Edits to a nanobody against the toxin MazF, one variant at a time

The target is the transcriptional modulator of MazE/toxin, MazF, from Patescibacteria group (the sequence may be one domain of it).

Target sequence: MFYKIILIDFAFAESNNSKLRPALTLTKPSKQFGDLIVAAITSNILRKPQPGDVRIEKDDQDFVKTGLKTSSIIRLNKLVTIHVSRVKNELGVLPQKYHMNIHKGIKAVLSLS

Starting nanobody, numbered straight along the chain rather than by an antibody scheme: EVQLVESGGGLVQPGGSLRLSCAASGFTISTYRMAWFRQAPGKEREGVSGIVISLEYTYYADSVKGRFTISSDNAKNTVYLQMNSLRPEDTAVYYCARNGGPLGGEGLFGGFEYWGKGTLVTVSS

The two are predicted to dock like this:
């Protein structure tokens, strides 16, 4: 599945903040219901590492493909189902070099083999 | 300088087909939600079909499901509406639209702020 970096109108863990936030798509929207699963992305790179964190560095040569402004962490332990109407636009794509890290991180977070 | 230019409208007999085109400039269609709306004389503008190109997701008003197909050609920065099995009640000015920005999460046909001038489709009975 394509790993897209999108801008969404959704608050991860915060309730009073209406600002747009980046997220990584993990599924395409279902055709019948329009729901998709996304993982939160944070620019707070000084946070304590957690299982399923995948770090993206601003000085990586492929960073421009992401559409992100600064070094960020994809938080694979922060998954949410959203409706496609919450997607405002695409920022970019996750470079291929990170795809195995996403796969391994999802396995670890969900306690799969 | 966001511009949307519709074409392909015309007069067609019931049961016929038309393909509408929406040529976009000033932005890349693949990063936004695009939609077709229509307005018949004396009626409110209504959503017809939409596409979230980046997520390969399309949706339709119930009145057109199975008859209309929305698609895109990203290289041409163009959205299409293939209209088959046309009925007299499909007669309307058809508008291409792009969603506006960060706000406007009022469902699949809400939050459209950029509009073309429209193309007339007449289905004569």
């Amino acid at each position: 599945m394509f790993y897209k970096i999108i801008l969404i109108d959704f608050a991860f863990a915060e309730s009073n903040n209406s600002k747009l936030r980046p997220a990584l798509t993990l599924t395409k929207p279902s055709k019948q219901f329009g729901d998709l699963i996304v993982a939160a992305i944070t620019s707070n790179i000084l946070r304590k590492p957690q299982p399923g964190d995948v770090r993206i560095e601003k000085d990586d040569q492929d960073f421009v493909k992401t559409g992100l402004k600064t070094s960020s962490i994809i938080r694979l332990n922060k998954l949410v189902t959203i409706h496609v109407s919450r997607v405002k636009n695409e920022l970019g794509v996750l470079p291929q070099k990170y795809h195995m890290n996403i796969h391994k991180g999802i396995k670890a977070v969900l306690s799969l083999s | 300088e966001v511009q949307l230019v519709e074409s392909g409208g015309g007069l067609v007999q019931p049961g016929g087909s038309l393909r509408l085109s929406c040529a976009a400039s000033g932005f890349t269609i693949s990063t936004y939600r695009m939609a077709w709306f229509r307005q018949a004389p004396g009626k409110e503008r209504e959503g017809v079909s939409g596409i979230v190109i980046s997520l390969e997701y399309t949706y339709y008003a119930d009145s057109v499901k199975g008859r209309f197909t929305i698609s895109s050609d990203n290289a041409k920065n163009t959205v299409y509406l293939q209209m088959n099995s046309l009925r007299p009640e499909d007669t309307a000015v058809y508008y291409c639209a792009r969603n506006g920005g960060p706000l406007g999460g009022e469902g699949l046909f809400g939050g459209f702020e950029y509009w073309g001038k429209g193309t007339l489709v007449t289905v004569s009975s």

Every structure and every verdict on binding below was computed, reflects how good the interface is predicted to be, and has not been tested by experiment.

1. The first variant carried two edits, R33K in CDR1 and L55P in CDR2. In the starting design, R33 only grazed the target's V84, S85 and V87, while L55 packed against the target's P29 and V87. The pair is expected to hurt binding badly, so the starting design stayed the working design. Neither new residue could be given a reliable position against the target. Proline is smaller than leucine and stiffens the backbone, which may not suit this loop, but the pair alone can't say which edit did the damage.

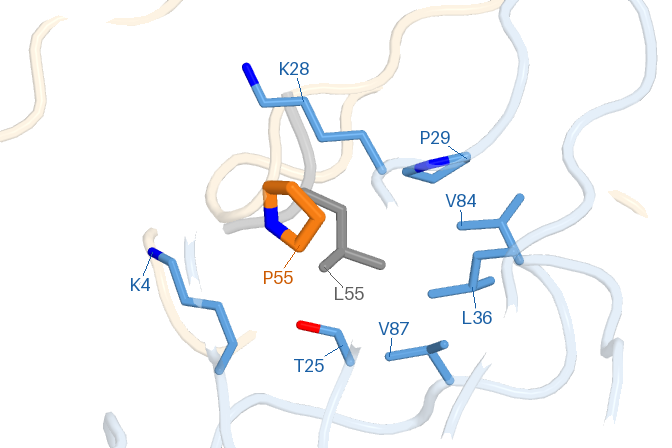
L55P laid onto the earlier design's pose, with the old side chain in gray, the new one in orange and target residues including P29, V84 and V87 in blue. Dashes in these pictures mark polar contacts in a single prediction; the text goes by what most predictions agree on, which may be fewer bonds.

2. Next came S30F, at the end of the framework leading into CDR1's contact residues. S30 did little in the working design beyond brushing the target's E90. Predicted affinity was essentially unchanged, and the edit was not kept. F30 made only light contact with the target's K4 and E90, although S54 in CDR2 picked up a hydrogen bond to E90. A likely reason is that a large aromatic ring gains little beside two charged residues when it has no greasy surface to settle on.

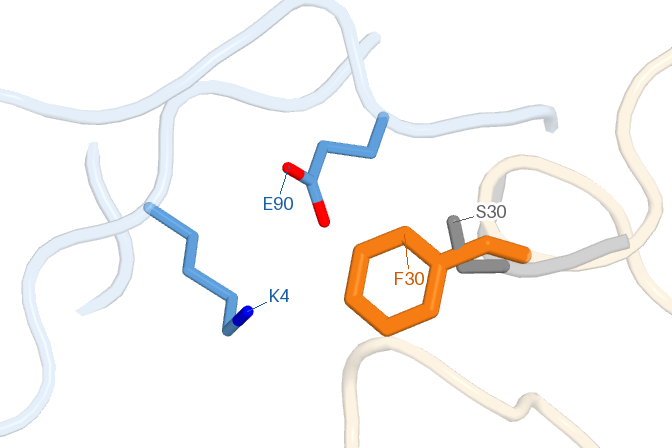
S30F beside the target's K4 and E90.

3. This variant joined P102D + L103G, neighbors in CDR3. P102 packed on the target's L20, and L103 lightly touched the target's K88. In silico the variant performed about as well as the working design, which was left as it was. D102 now had slight contact with L20 and K88, and G103 with D9, L20 and K88. Lost packing on L20 may have been offset by a negative charge arriving near the positive K88, though the two edits can't be separated here.

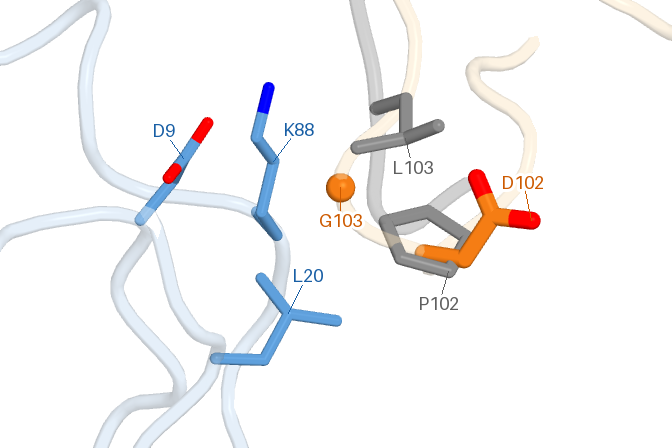
P102D and L103G near the target's D9, L20 and K88.

4. L55W changed a single CDR2 residue, the leucine that packed on the target's P29 and V87. The variant is much less likely to bind, by the model, and the edit was dropped. No dependable placement came out for W55, so there are no new contacts to read. Tryptophan is also hydrophobic, so greasiness alone doesn't seem to be enough; its much greater bulk is the plausible problem.

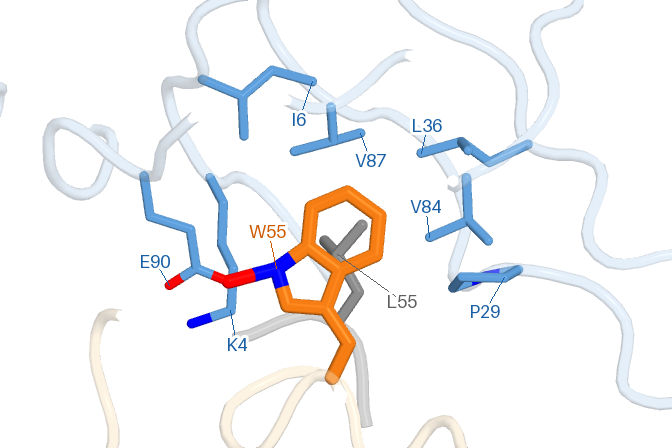
L55W with the target's P29, L36, V84 and V87 among the residues drawn.

5. Two CDR2 edits were made together, L55I + Y57N. L55 packed on the target's P29 and V87, and Y57 laid its ring on the target's P29, G34 and V84. Predicted binding was far weaker, and the working design did not change. Again the model could not settle where either residue sat. Asparagine is small and polar and can't replace an aromatic ring over proline and valine, which may account for part of the loss. How much came from the isoleucine is unknown.

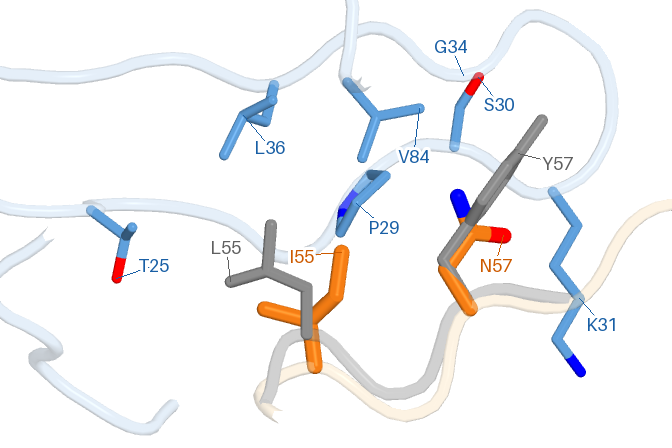
L55I and Y57N laid onto the earlier design's pose, near the target's P29, K31, G34 and V84.

6. T31I + S54E paired a CDR1 edit with a CDR2 edit. T31 made a backbone-to-backbone hydrogen bond with the target's E90. S54 used its backbone to hydrogen bond to the target's K4 and also packed on E90. The variant underperformed the working design by a wide margin in silico and was set aside. Neither residue had a trustworthy position afterward. One possible cause is repulsion between the new glutamate and the target's E90, both negative, but the T31I edit could also have contributed.

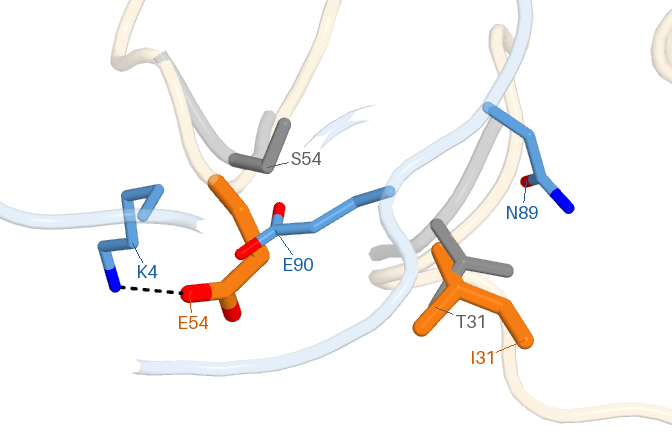
T31I and S54E beside the target's K4, N89 and E90.

7. P102K went into CDR3 alone, replacing the proline that packed on the target's L20. This edit is expected to help, and K102 was carried forward in a new working design. K102 formed a hydrogen bond from its backbone to the target's K88, and the neighboring L103 now packed on L20. Because the new bond comes from the backbone, lysine's charge needn't be the explanation; removing proline's rigid ring may have let this stretch of the loop settle better.

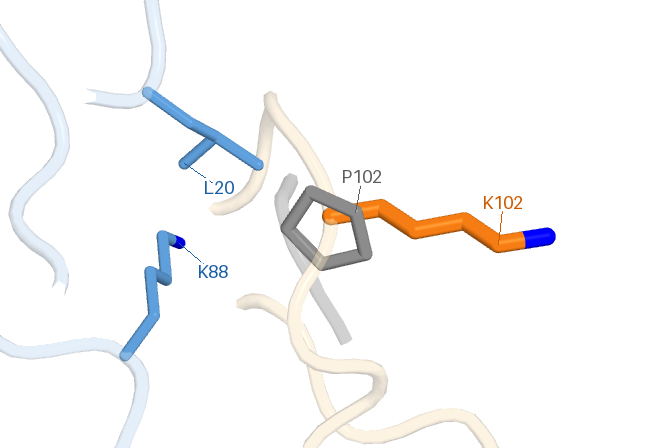
P102K next to the target's L20 and K88.

8. L55Y was then tried on the design carrying K102. There L55 packed on the target's F2, P29 and V87. The model predicted a severe loss of binding, so leucine stayed. Y55 had no well-defined place in the predicted complex. Tyrosine is larger than leucine and brings a polar hydroxyl, and either feature could be unwelcome among these mostly hydrophobic neighbors.

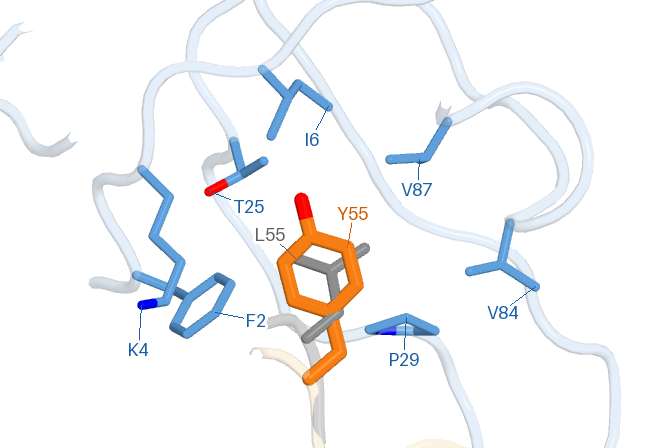
L55Y with the target's F2, P29, V84 and V87 among the residues drawn.

9. R33K was made by itself in CDR1. In the current working design, R33's side chain reached a hydrogen bond to the backbone of the target's S85. Predicted affinity barely moved, and arginine was retained. K33 made the same bond to S85. Both side chains are long and positively charged, so one can probably stand in for the other. This also makes R33K a less likely culprit in the first variant, though that one was built on an earlier background.

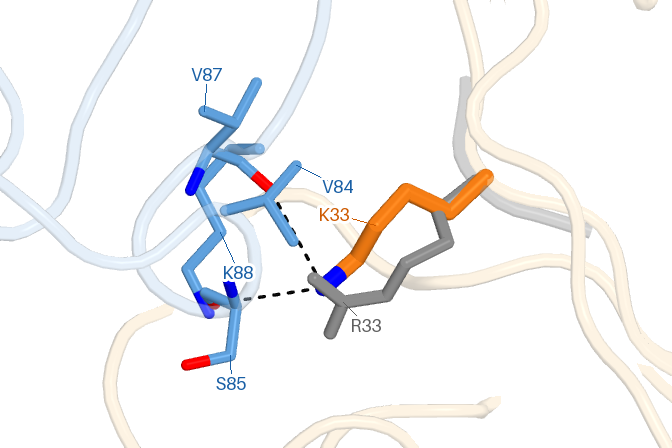
R33K near the target's V84, S85, V87 and K88.

10. N99A + G104I changed two CDR3 positions that both met the target's K88. N99 bonded to K88's backbone through its side chain, and G104 hydrogen bonded to K88 through its own backbone. Predicted binding was plainly weaker, and neither edit was kept. A99 had no lasting contact with the target, and I104 merely skimmed D9 and K88. Losing both hydrogen bonds is a reasonable explanation, since alanine's side chain can't form one, but the variant doesn't show which loss counted more.

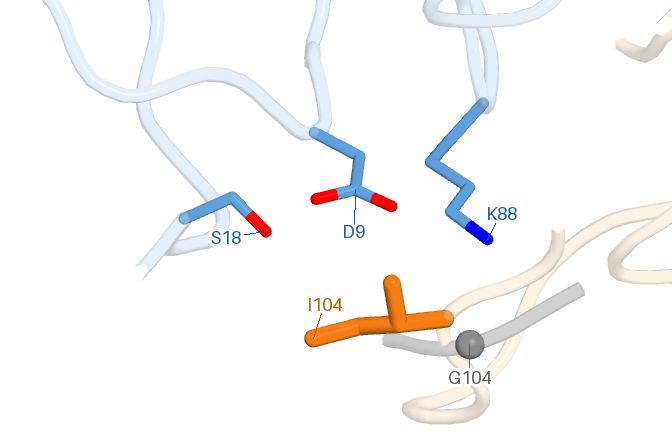
G104I beside the target's D9, S18 and K88.

11. T31A + Y32W altered adjacent CDR1 residues. T31 held the backbone-to-backbone hydrogen bond with the target's E90, while Y32 packed on the target's N89. The variant outperformed the working design in silico, so A31 and W32 joined K102 in the next working design. A31 kept the bond to E90, and W32 still packed on N89. Tryptophan's broader aromatic surface may have improved that packing, but the contacts are the same in kind, and the pair can't be divided into separate effects.

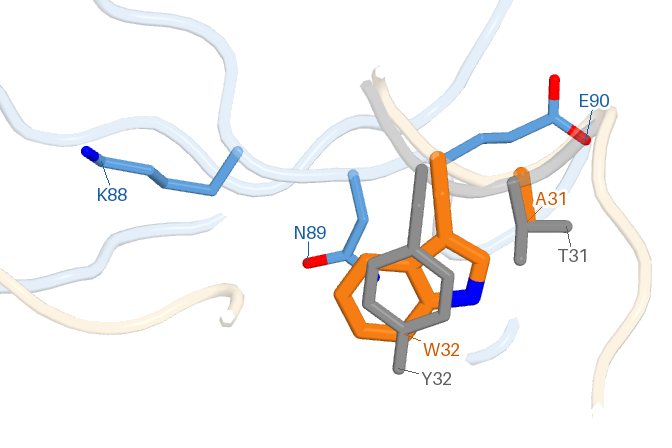
T31A and Y32W against the target's K88, N89 and E90.

12. L55W was repeated on this newer background, where L55 packed on the target's F2, P29 and V87. The edit is again expected to hurt a great deal, and L55 remained. This time W55 did have a modelled position, packing on the target's K4, I6, T25, K28, P29, L36, V84 and V87. S54 gained hydrogen bonds to K4 and E90 but stopped packing on E90, and the salt bridge from E56 to the target's K28 disappeared. Tryptophan's bulk may have displaced its neighbors; touching more residues did not make for a better predicted interface.

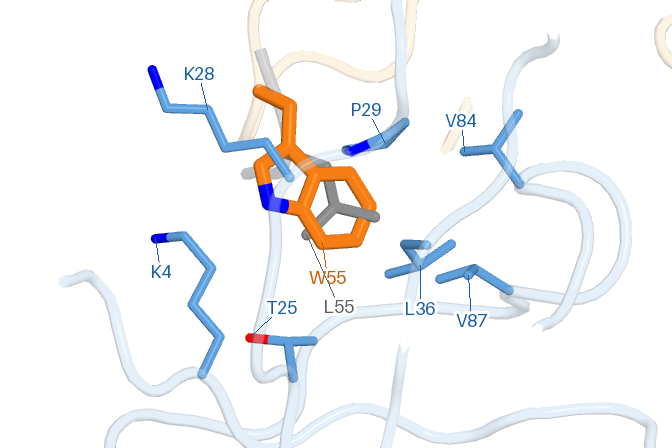
L55W on the newer background, near the target's K4, K28, P29, V84 and V87.

13. A31N + L103G combined a CDR1 edit with one in CDR3. A31 made its backbone bond with the target's E90, and L103 packed on the target's D9, S18, K19 and L20. By the model, the variant was less likely to bind, and the working design stood. N31 preserved the bond to E90. G103 lost the packing and instead hydrogen bonded to K88 through its backbone. The missing leucine side chain is the more visible change, so it may explain the drop, but N31 can't be cleared on this evidence.

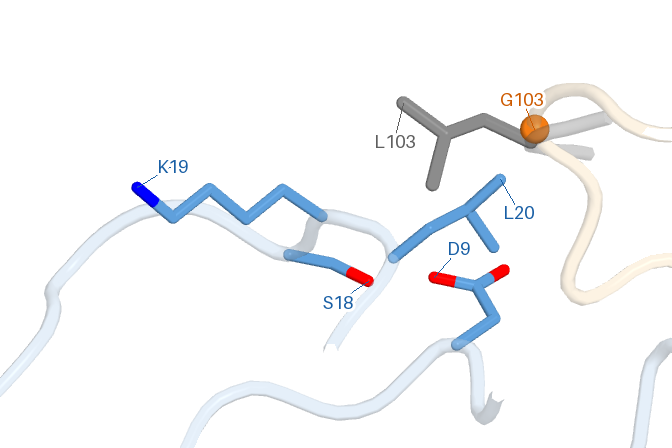
L103G near the target's D9, S18, K19 and L20.

14. L55Y + L103G touched CDR2 and CDR3 at once. L55 packed on the target's F2, P29 and V87, and L103 on D9, S18, K19 and L20. Predicted affinity fell sharply, and both leucines were kept. The model gave no firm location for either new residue. L55Y had been just as damaging alone on an earlier background, so a bulkier, more polar residue at 55 could account for much of this, with any share from G103 left unresolved.

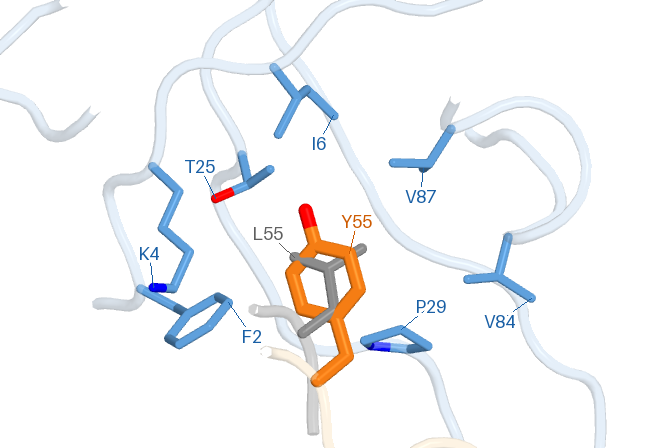
L55Y with the target's F2, P29, V84 and V87 among the residues drawn.

15. A31S was a small CDR1 edit at the residue whose backbone bonded with the backbone of the target's E90. Predicted binding held level, and alanine was left in place. S31 made the same bond. That is what one would expect if the backbone does the work here and a small side chain, polar or not, matters little.

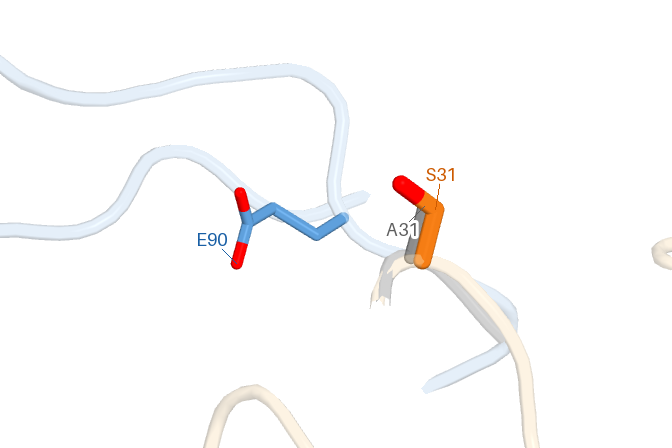
A31S beside the target's E90.

16. N99G removed the CDR3 side chain that hydrogen bonded to the backbone of the target's K88. The model saw no real difference in binding, and N99 was retained. G99 made no stable contact of its own. Nearby, L103 gave up packing on the target's S18 and L20 and packed on R86 and K88 instead. That shift may have compensated for the lost hydrogen bond, but the contacts don't settle the matter.

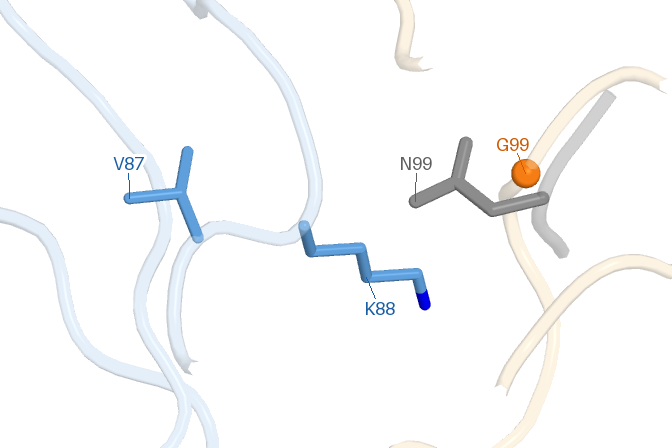
N99G near the target's V87 and K88.

17. G101L added a side chain in CDR3 where glycine had only skimmed the target's L20, K88 and N89. Predicted binding was stronger, and L101 was added to the working design. L101 packed on L20, and Y57 in CDR2 also came to pack on the target's K31. Placing one hydrophobic side chain against another is the likely benefit, since glycine has nothing to offer L20.

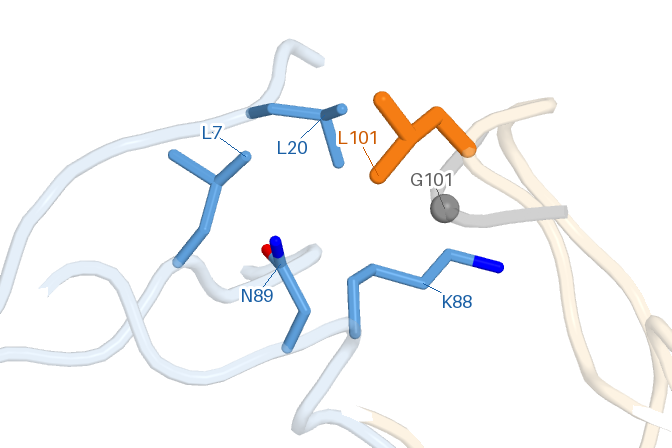
G101L with the target's L7, L20, K88 and N89.

18. L55A shortened the CDR2 leucine that packed on the target's F2, P29 and V87. The variant is expected to bind far more weakly, and the edit was rejected. A55 still packed on P29 but no longer on F2 or V87. Alanine is hydrophobic too, but probably too small to fill the space that leucine occupied.

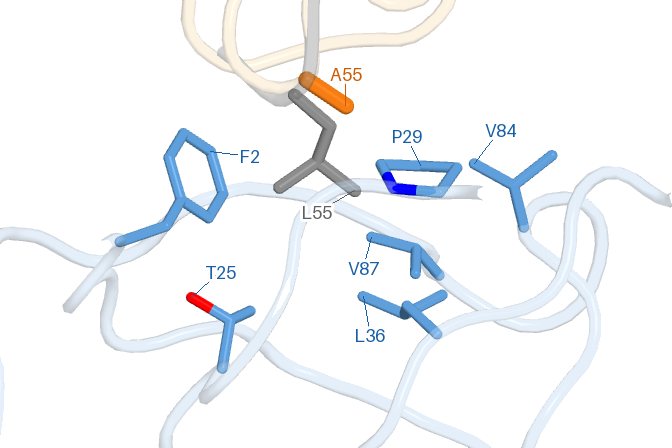
L55A with the target's F2, P29, V84 and V87 among the residues drawn.

The best design overall was therefore the one with T31A, Y32W, G101L and P102K. It is predicted to bind far better than the starting design, with an interface the model places confidently.

Final nanobody: EVQLVESGGGLVQPGGSLRLSCAASGFTISAWRMAWFRQAPGKEREGVSGIVISLEYTYYADSVKGRFTISSDNAKNTVYLQMNSLRPEDTAVYYCARNGLKLGGEGLFGGFEYWGKGTLVTVSS

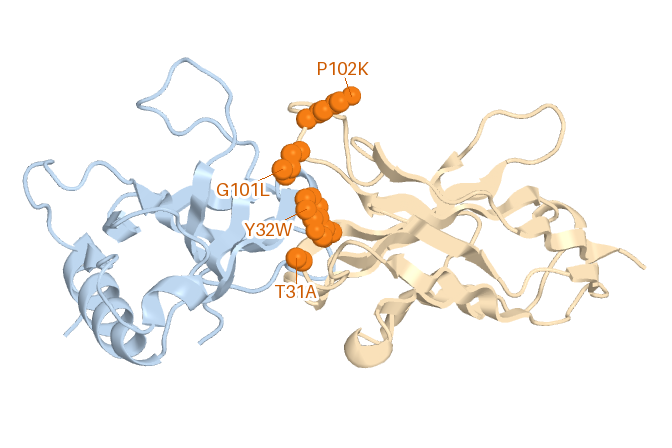
The whole final complex, with the target in pale blue, the binder in pale orange and the side chains that differ from the start as orange spheres.

What this target wants from a binder, as far as the predictions go, starts with CDR2. They favor leucine at 55, against the target's F2, P29 and V87. Tryptophan, tyrosine and alanine each looked much worse alone, and proline and isoleucine did so in pairs, so avoid both bulk and undersizing there. Keeping an aromatic residue at 57 over P29, G34 and V84 looks sensible, though its only replacement came alongside L55I. Keep E56 available for K28, and be wary of a negative charge at 54 near E90, a caution that rests on one paired variant.

In CDR1, position 31 works through its backbone, and alanine or serine served equally well. An aromatic residue at 32 suits N89; tryptophan arrived in a favorable pair, so its own share is unproven. Position 33 wants a long, positively charged side chain that can reach S85's backbone, and either arginine or lysine will do.

In CDR3, the predictions favor leucine at 101 against L20, and lysine over proline at 102. Leucine at 103 is probably worth keeping once it packs around L20, but glycine there was only tested in company. N99 seems dispensable by itself. Filling in G104 is a risk, because its one replacement came in a weaker pair that also lost a backbone bond to K88.